Mutations in a minibinder against a Bacteroides DUF488 protein

The target was a DUF488 domain-containing protein from Bacteroides, possibly a single domain of it: MEIYTSYFGKLKRLQESNILPVSITVIPPRWFGGRTYVELAPRRGMLGLSSDEYRKEFSKILRMNSPMKVYKDLEIMVRNDKKVAIALLCYESPEKFCHRHLVAEWFMEKLGIEVREFDYVPKIEAPVPEQLNLF

The starting binder, and first parent, was: NLEDQVEYIERRIARSRNPDRHERLLRRFRRLYRRTRRAFEANPGEITEEMQNLLDEFYFVQYLLNDALDRAEEEEAQ

Here is the predicted structure of the unmutated complex.
């Protein structure tokens, strides 16, 4: 079973690819109407945290979960909905780091499963303003 | 954050073969960004019903723009 990360902006392309979209957000958009997997969602109290505090709190959530149980839960959803793969959705576009990428790192670290961003190819562009590291 | 979402869409539009075809929807997206940002600034640390409605609409327009851009890229690759 393939597992992807994605975001709500790719929902149409995911559906066309027969990939099960599953939200891992506290509150998905109401127009989404799809499944949520609450075990991988941040907690409601995290919505105002700084990026560093958010990462620390989400790491605690991951440590409370069994990676194999989570994988089996997702596999059951894919089979029940007769899909070919699953995508874990957050709000952020692919260039922005969010908790879905912490989940991807966790699957690789714990189970050796590669989880990639769906339909995303980083562009190499000469004139894109680069962040200057003035160190 | 919401600004990064707008910037990503703007970069995709700038790289597209016909940026002007997305102008109406981009203007709506930018207006939603400003309204949503102002709502958060007016109520720091709170998620009101108005904010949820604005966020739902903001992300719906993002979805429409992504779909339009994905379709345009497929046409350009033919």
């Amino acid at each position: 079973m393939e597992i992807y990360t994605s975001y709500f902006g790719k929902l149409k392309r995911l559906q066309e690819s027969n990939i099960l979209p599953v939200s891992i957000t506290v509150i998905p958009p109401r127009w989404f109407g799809g499944r949520t997997y609450v075990e991988l969602a941040p907690r409601r109290g995290m919505l105002g945290l700084s990026s560093d505090e958010y990462r620390k709190e989400f790491s605690k959530i991951l440590r409370m979960n069994s990676p194999m149980k989570v994988y089996k839960d997702l596999e059951i959803m894919v089979r029940n909905d007769k899909k070919v793969a699953i995508a874990l959705l957050c709000y952020e576009s692919p260039e922005k780091f969010c908790h879905r990428h912490l989940v991807a790192e966790w699957f690789m670290e714990k189970l050796g499963i590669e989880v990639r961003e769906f339909d995303y190819v980083p562009k190499i562009e000469a004139p894109v303003p680069e962040q200057l590291n003035l160190f | 954050n919401l600004e990064d979402q707008v910037e990503y869409i703007e970069r995709r539009i700038a790289r597209s073969r016909n940026p002007d075809r997305h102008e109406r929807l981009l203007r709506r997206f930018r207006r939603l960004y400003r309204r949503t940002r102002r709502a958060f600034e007016a109520n720091p640390g709170e998620i009101t019903e108005e904010m949820q409605n604005l966020l739902d609409e903001f992300y719906f327009v993002q979805y429409l723009l992504n779909d339009a851009l994905d379709r345009a890229e497929e046409e350009e690759a033919q």

All structures and binding effects here were computed, so they are plausible guesses rather than measurements.

1. The first mutant changed Q to F at position 5, in the binder's first helix. Q5 lay against target E92 and S93 and hydrogen-bonded to the S93 backbone. Predicted binding was weaker. The ring rested on Y91 and E92 but could not donate a hydrogen bond, which probably mattered beside this loop's backbone.

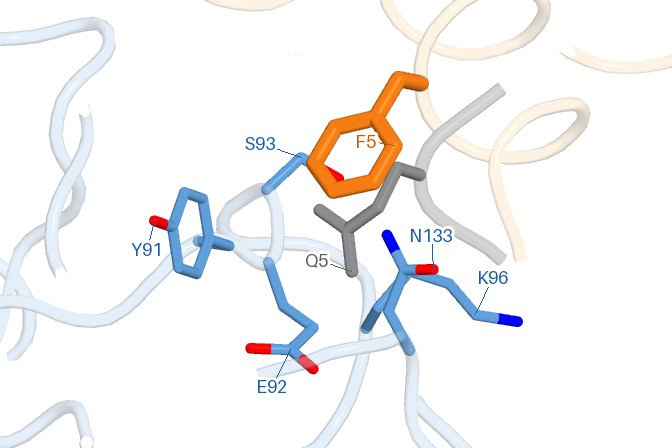
Q to F at position 5 near target Y91, E92 and S93, with the old side chain gray, the new one orange and the target blue. Only one of the repeated predictions is pictured each time, with dashes for its possible hydrogen bonds; the text goes by what most predictions agree on, which may be fewer bonds.

2. Binder Y8, a turn further along, spread across target S93, P94 and E95. Changing Y to V at position 8 gave a large predicted loss. The mutant could not be placed reliably on the target, presumably because valine was too short to cover the loop as the flat ring had.

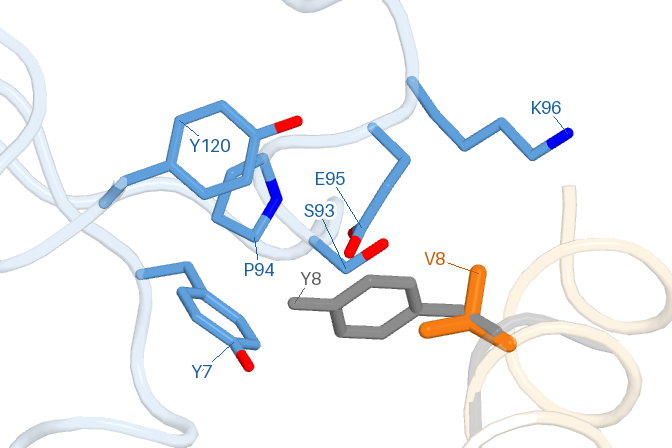
Y to V at position 8, beside target S93, P94 and E95.

3. In the third helix, F to V at position 60 replaced a ring that leaned on target W31. Computed binding went down sharply, and no trustworthy binding arrangement emerged. Valine was still hydrophobic, so the likely problem was too little reach and surface for the tryptophan.

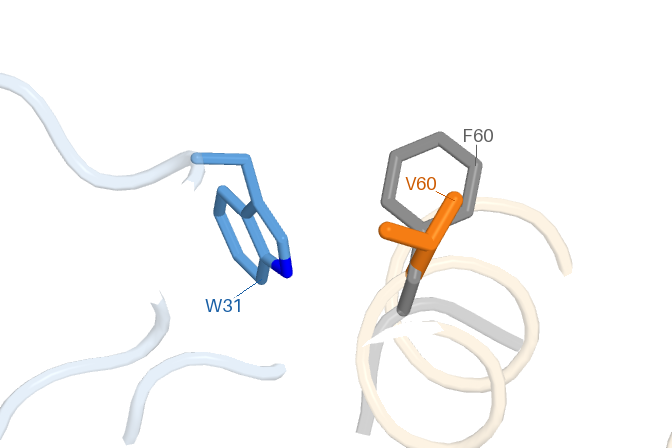
F to V at position 60, beside target W31.

4. Q to N at position 5 shortened the amide that touched target E92 and S93. The modelled interface improved, and this mutant became the parent. N5 hydrogen-bonded to the backbone of Y91 instead of S93, suggesting that the shorter amide had a better-placed partner on the same loop.

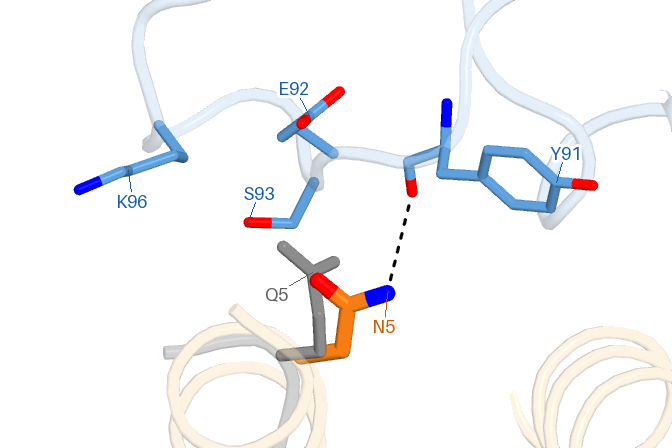
Q to N at position 5, near target Y91, E92 and S93.

5. Binder D70, in the third helix, formed a salt bridge with target K10 and touched R13, though it also sat near the like-charged D119. D to M at position 70 was expected to reduce affinity greatly. The complex had no dependable geometry. Losing the attraction to the basic residues may have outweighed any relief from D119.

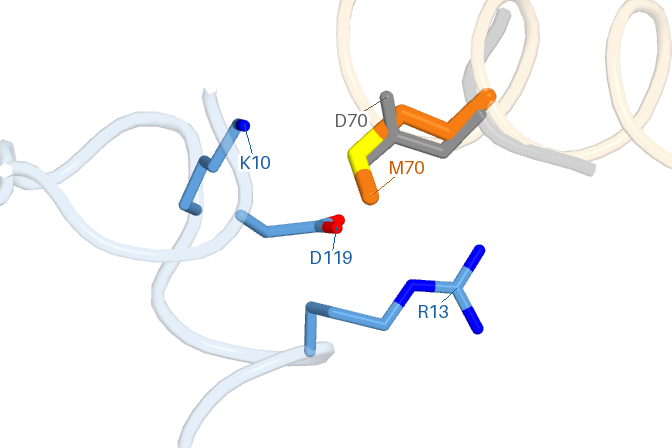
D to M at position 70, among target K10, R13 and D119.

6. Y to F at position 63 removed the hydroxyl from a ring nestled among target G9, L11, K12 and W31. The result was a predicted loss. F63 kept the same neighbours, and binder D70 even gained a salt bridge to R13, so the contacts did not explain the decline.

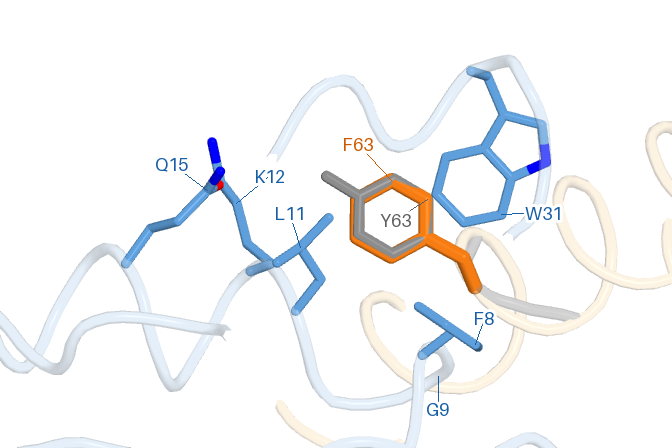
Y to F at position 63, among target G9, L11, K12 and W31.

7. R to N at position 11 replaced the first-helix arginine that paired with target E95. Predicted binding weakened. N11 made no lasting contact, probably being too short as well as uncharged, and a new hydrogen bond from binder N5 to the target's S93 backbone apparently did not compensate.

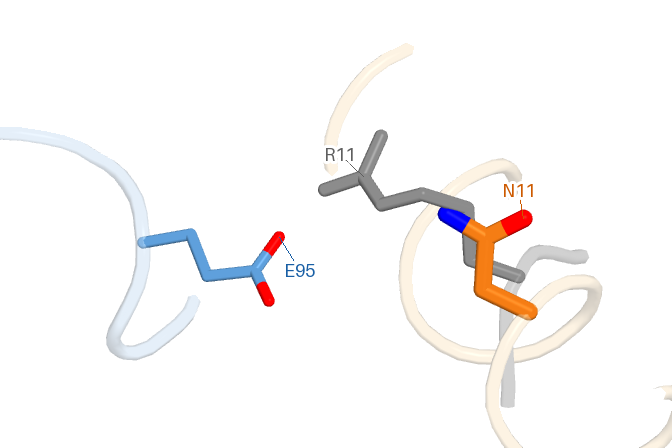
R to N at position 11, near target E95.

8. D to Q at position 70 put a longer, neutral amide in place of the aspartate that bridged to target K10 and touched R13. Computed binding fell steeply, leaving the binder's placement uncertain. As with methionine, both charge and length had changed, and staying polar was evidently not enough.

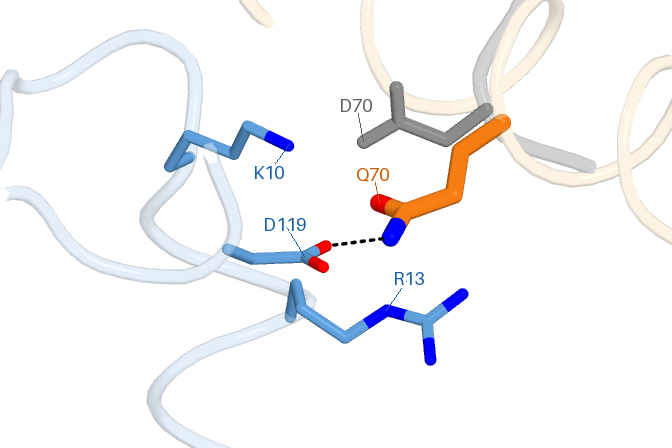
D to Q at position 70, with target K10, R13 and D119.

9. This mutant combined F to I at position 40 with N to D at position 66. F40, in the second helix, had no regular target contact, while N66, in the third, hydrogen-bonded to target Y7 and the backbone of G9, which it also touched. The pair gave a predicted gain, and both were carried forward. I40 remained out of contact. D66 kept the Y7 hydrogen bond and lay against Y7 and G9, while binder D70 gained a salt bridge to R13. Extra negative charge plausibly suited this basic region, but neither mutation was tested alone.

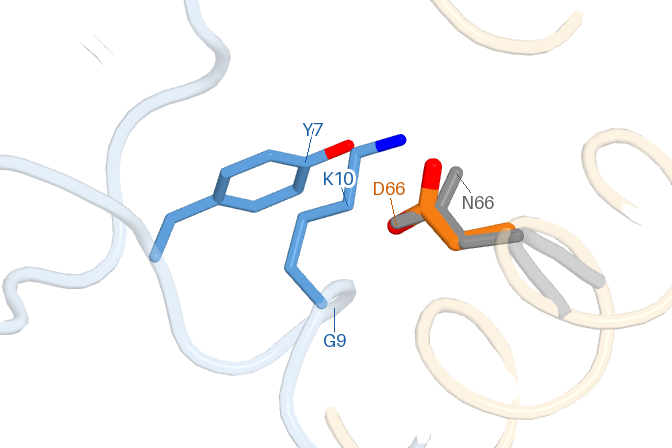
N to D at position 66, beside target Y7, G9 and K10.

10. Binder D70 now formed salt bridges with target K10 and R13, plus a backbone hydrogen bond with R13. With D to E at position 70, the modelled interface deteriorated badly. E70 kept both bridges, and binder D66 gained one to K10, but the backbone bond disappeared and the acid sat near target D119. Together with the methionine and glutamine results, this suggested that the site needed aspartate's short length, not just a charge.

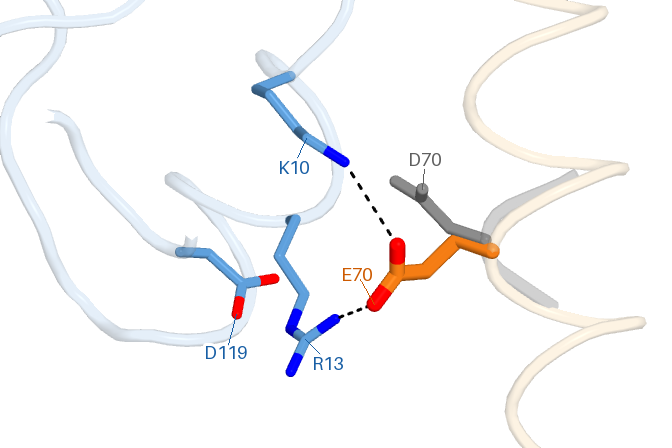
D to E at position 70, among target K10, R13 and D119.

11. D to S at position 4 came with Q to M at position 62. D4 rested against target K96 in a salt bridge, whereas Q62 only grazed target Y7. Predicted binding was much weaker. Neither new residue held a contact, and the binder shifted: its N5 lost target Y91 and its Y8 lost S93 and P94, despite fresh contacts from its P44 and Y59. Losing the K96 bridge may have loosened the first helix, though M62 could also have contributed.

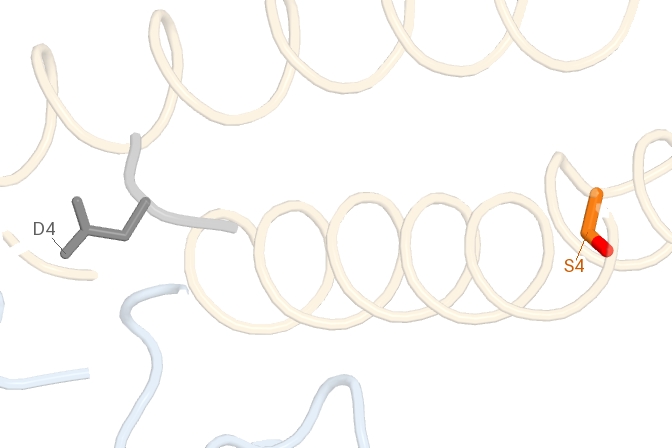
D to S at position 4, with the old binder overlaid on the mutant and no target residue near enough to draw.

12. Y to F at position 59 and E to A at position 74 altered two third-helix residues, one touching target Y91 and the other paired with target R13. Computed binding stayed about level, and the parent was retained. F59 still met Y91, while A74 had no steady partner. Unless the effects cancelled, neither the hydroxyl nor this outlying salt bridge contributed much.

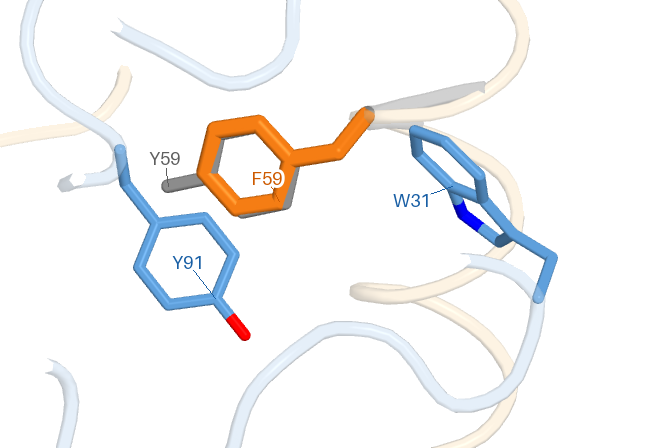
Y to F at position 59, near target W31 and Y91.

13. Next came E to Q at position 49 with Y to W at position 59. E49 formed a salt bridge with target R30, and Y59 lay against target Y91. A large predicted loss followed. Q49 only brushed R30, W59 reached both W31 and Y91, and binder D56 lost contact with target P29. The missing charge, the bulkier ring or both could have been responsible.

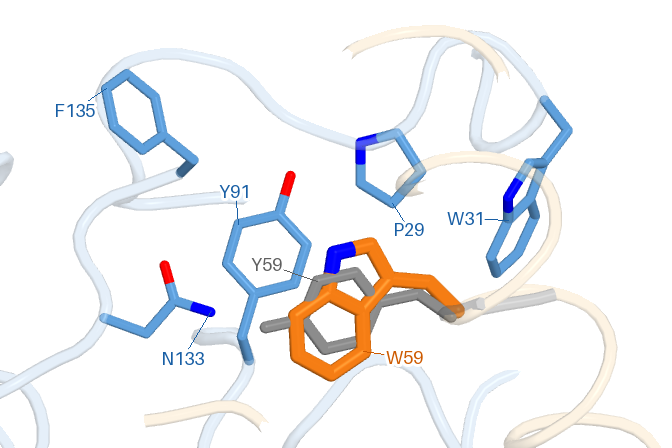
Y to W at position 59, near target P29, W31 and Y91.

14. F to Q at position 60 put a polar side chain where the ring met target W31. This was expected to reduce affinity. Q60 still touched W31, but binder D56 slipped off target P29. Glutamine seemed to offer the reach that valine lacked, without phenylalanine's broad nonpolar face.

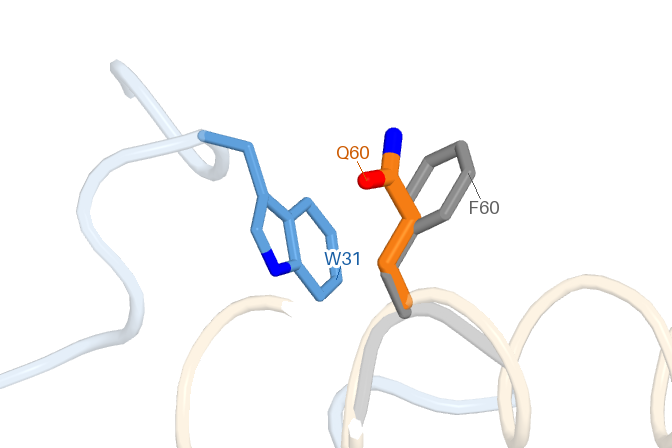
F to Q at position 60, beside target W31.

15. D to E at position 4 lengthened the acid paired with target K96. Predicted binding was essentially unchanged, so D4 stayed. E4 still touched K96 and hydrogen-bonded to S93, but lost the salt bridge and approached the like-charged E95. These effects may have roughly balanced.

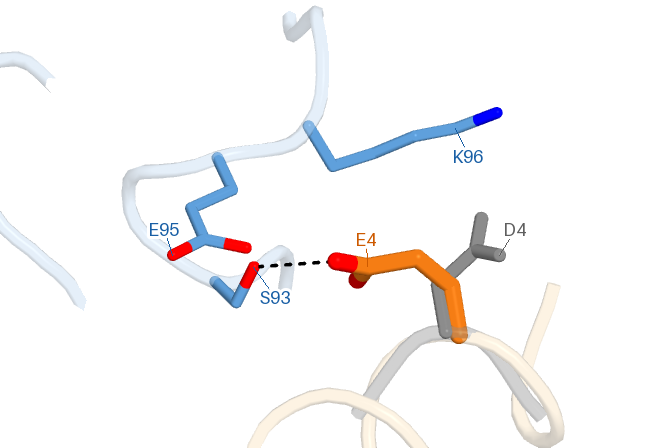
D to E at position 4, near target S93, E95 and K96.

16. N to S at position 5 was combined with Q to D at position 62. N5 hydrogen-bonded to the target's Y91 backbone, and Q62 had only marginal contact with target Y7. Computed binding went down a long way, with no reliable docking position. Serine may have been too short for the backbone bond, but its effect could not be separated from that of the new charge.

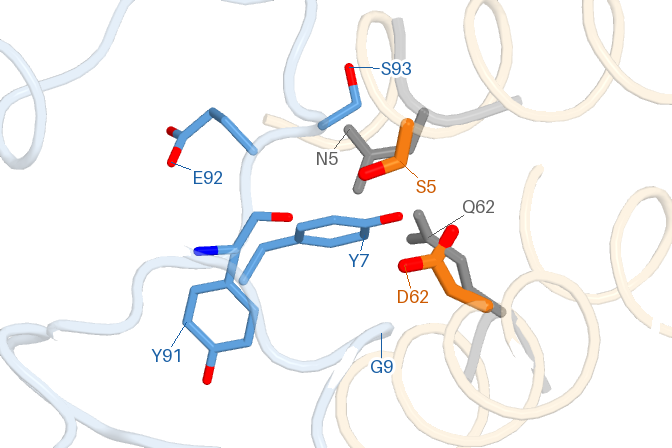
N to S at position 5 and Q to D at position 62, overlaid on the parent complex near target Y7 and Y91.

17. Y to W at position 63 enlarged the ring surrounded by target G9, L11, K12 and W31. The modelled interface deteriorated markedly. W63 touched the same residues and binder D66 gained a salt bridge to K10, but binder D56 lost target P29. The indole may have been too bulky for the helix to seat well. Since phenylalanine also fell short, tyrosine's particular size and polarity seemed to suit this spot.

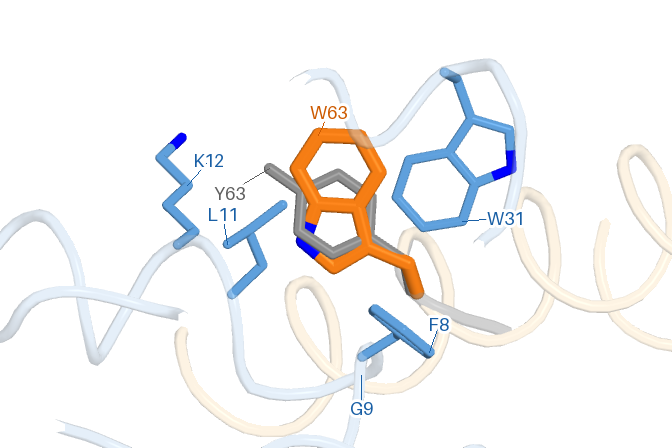
Y to W at position 63, among target G9, L11, K12 and W31.

18. N to Y at position 5 and E to W at position 49 put aromatics in place of the residues bonded to the target's Y91 backbone and R30, respectively. The predicted loss was large, and the binder could not be positioned with confidence. Both polar interactions were plausible casualties, although the blame could not be divided.

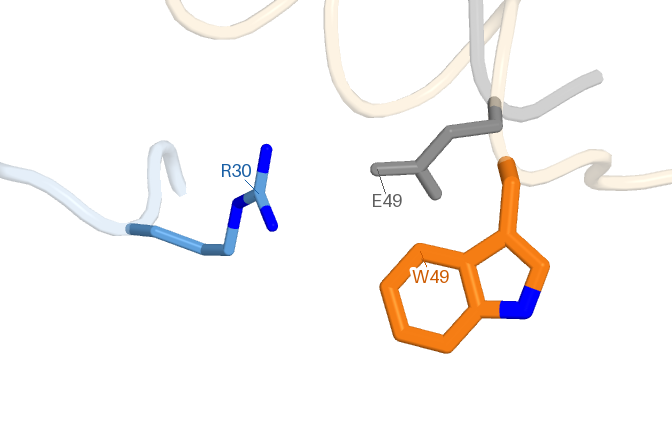
E to W at position 49, beside target R30.

19. Q to N at position 62 shortened the amide that only skimmed target Y7. Predicted binding was stronger, and the mutation was kept. N62 hydrogen-bonded to Y7, and binder D66 gained contact and a salt bridge with K10, while binder D70 no longer lay against R13. The shorter side chain probably presented its amide at a better distance from the tyrosine.

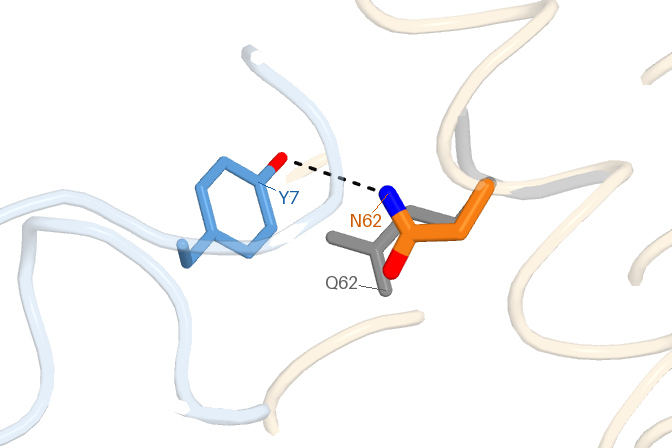
Q to N at position 62, beside target Y7.

That last mutant was the best overall, with far stronger predicted binding than the start and a confidently modelled interface. It carried Q to N at position 5, F to I at position 40, Q to N at position 62 and N to D at position 66.

Its sequence was: NLEDNVEYIERRIARSRNPDRHERLLRRFRRLYRRTRRAIEANPGEITEEMQNLLDEFYFVNYLLDDALDRAEEEEAQ

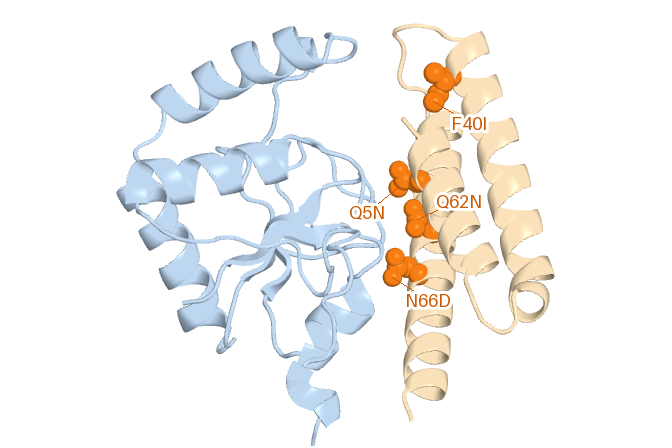
The final complex, with the target pale blue, the binder pale orange and the mutated side chains as orange spheres.

The predictions favored a binder that held the target with its first and third helices. On the first, they favored asparagine at 5 for the target's Y91 backbone, tyrosine at 8 across S93 to E95, arginine at 11 for E95, and an acid at 4 near K96.

On the third, they favored phenylalanine at 60 against target W31, tyrosine at 63 between W31 and the G9 to K12 stretch, and tyrosine or phenylalanine at 59 against Y91. Short polar residues suited the neighbouring patch: asparagine at 62 and probably aspartate at 66 for target Y7, and specifically aspartate at 70 near K10. Binder E49, N53 and D56 engaged target R30, though none was tested alone, while E74 appeared dispensable.

The changes to avoid, by these predictions, were shrinking the rings at 8 or 60, enlarging the one at 63, putting a ring at 5, losing the arginine at 11, and lengthening or neutralizing the aspartate at 70.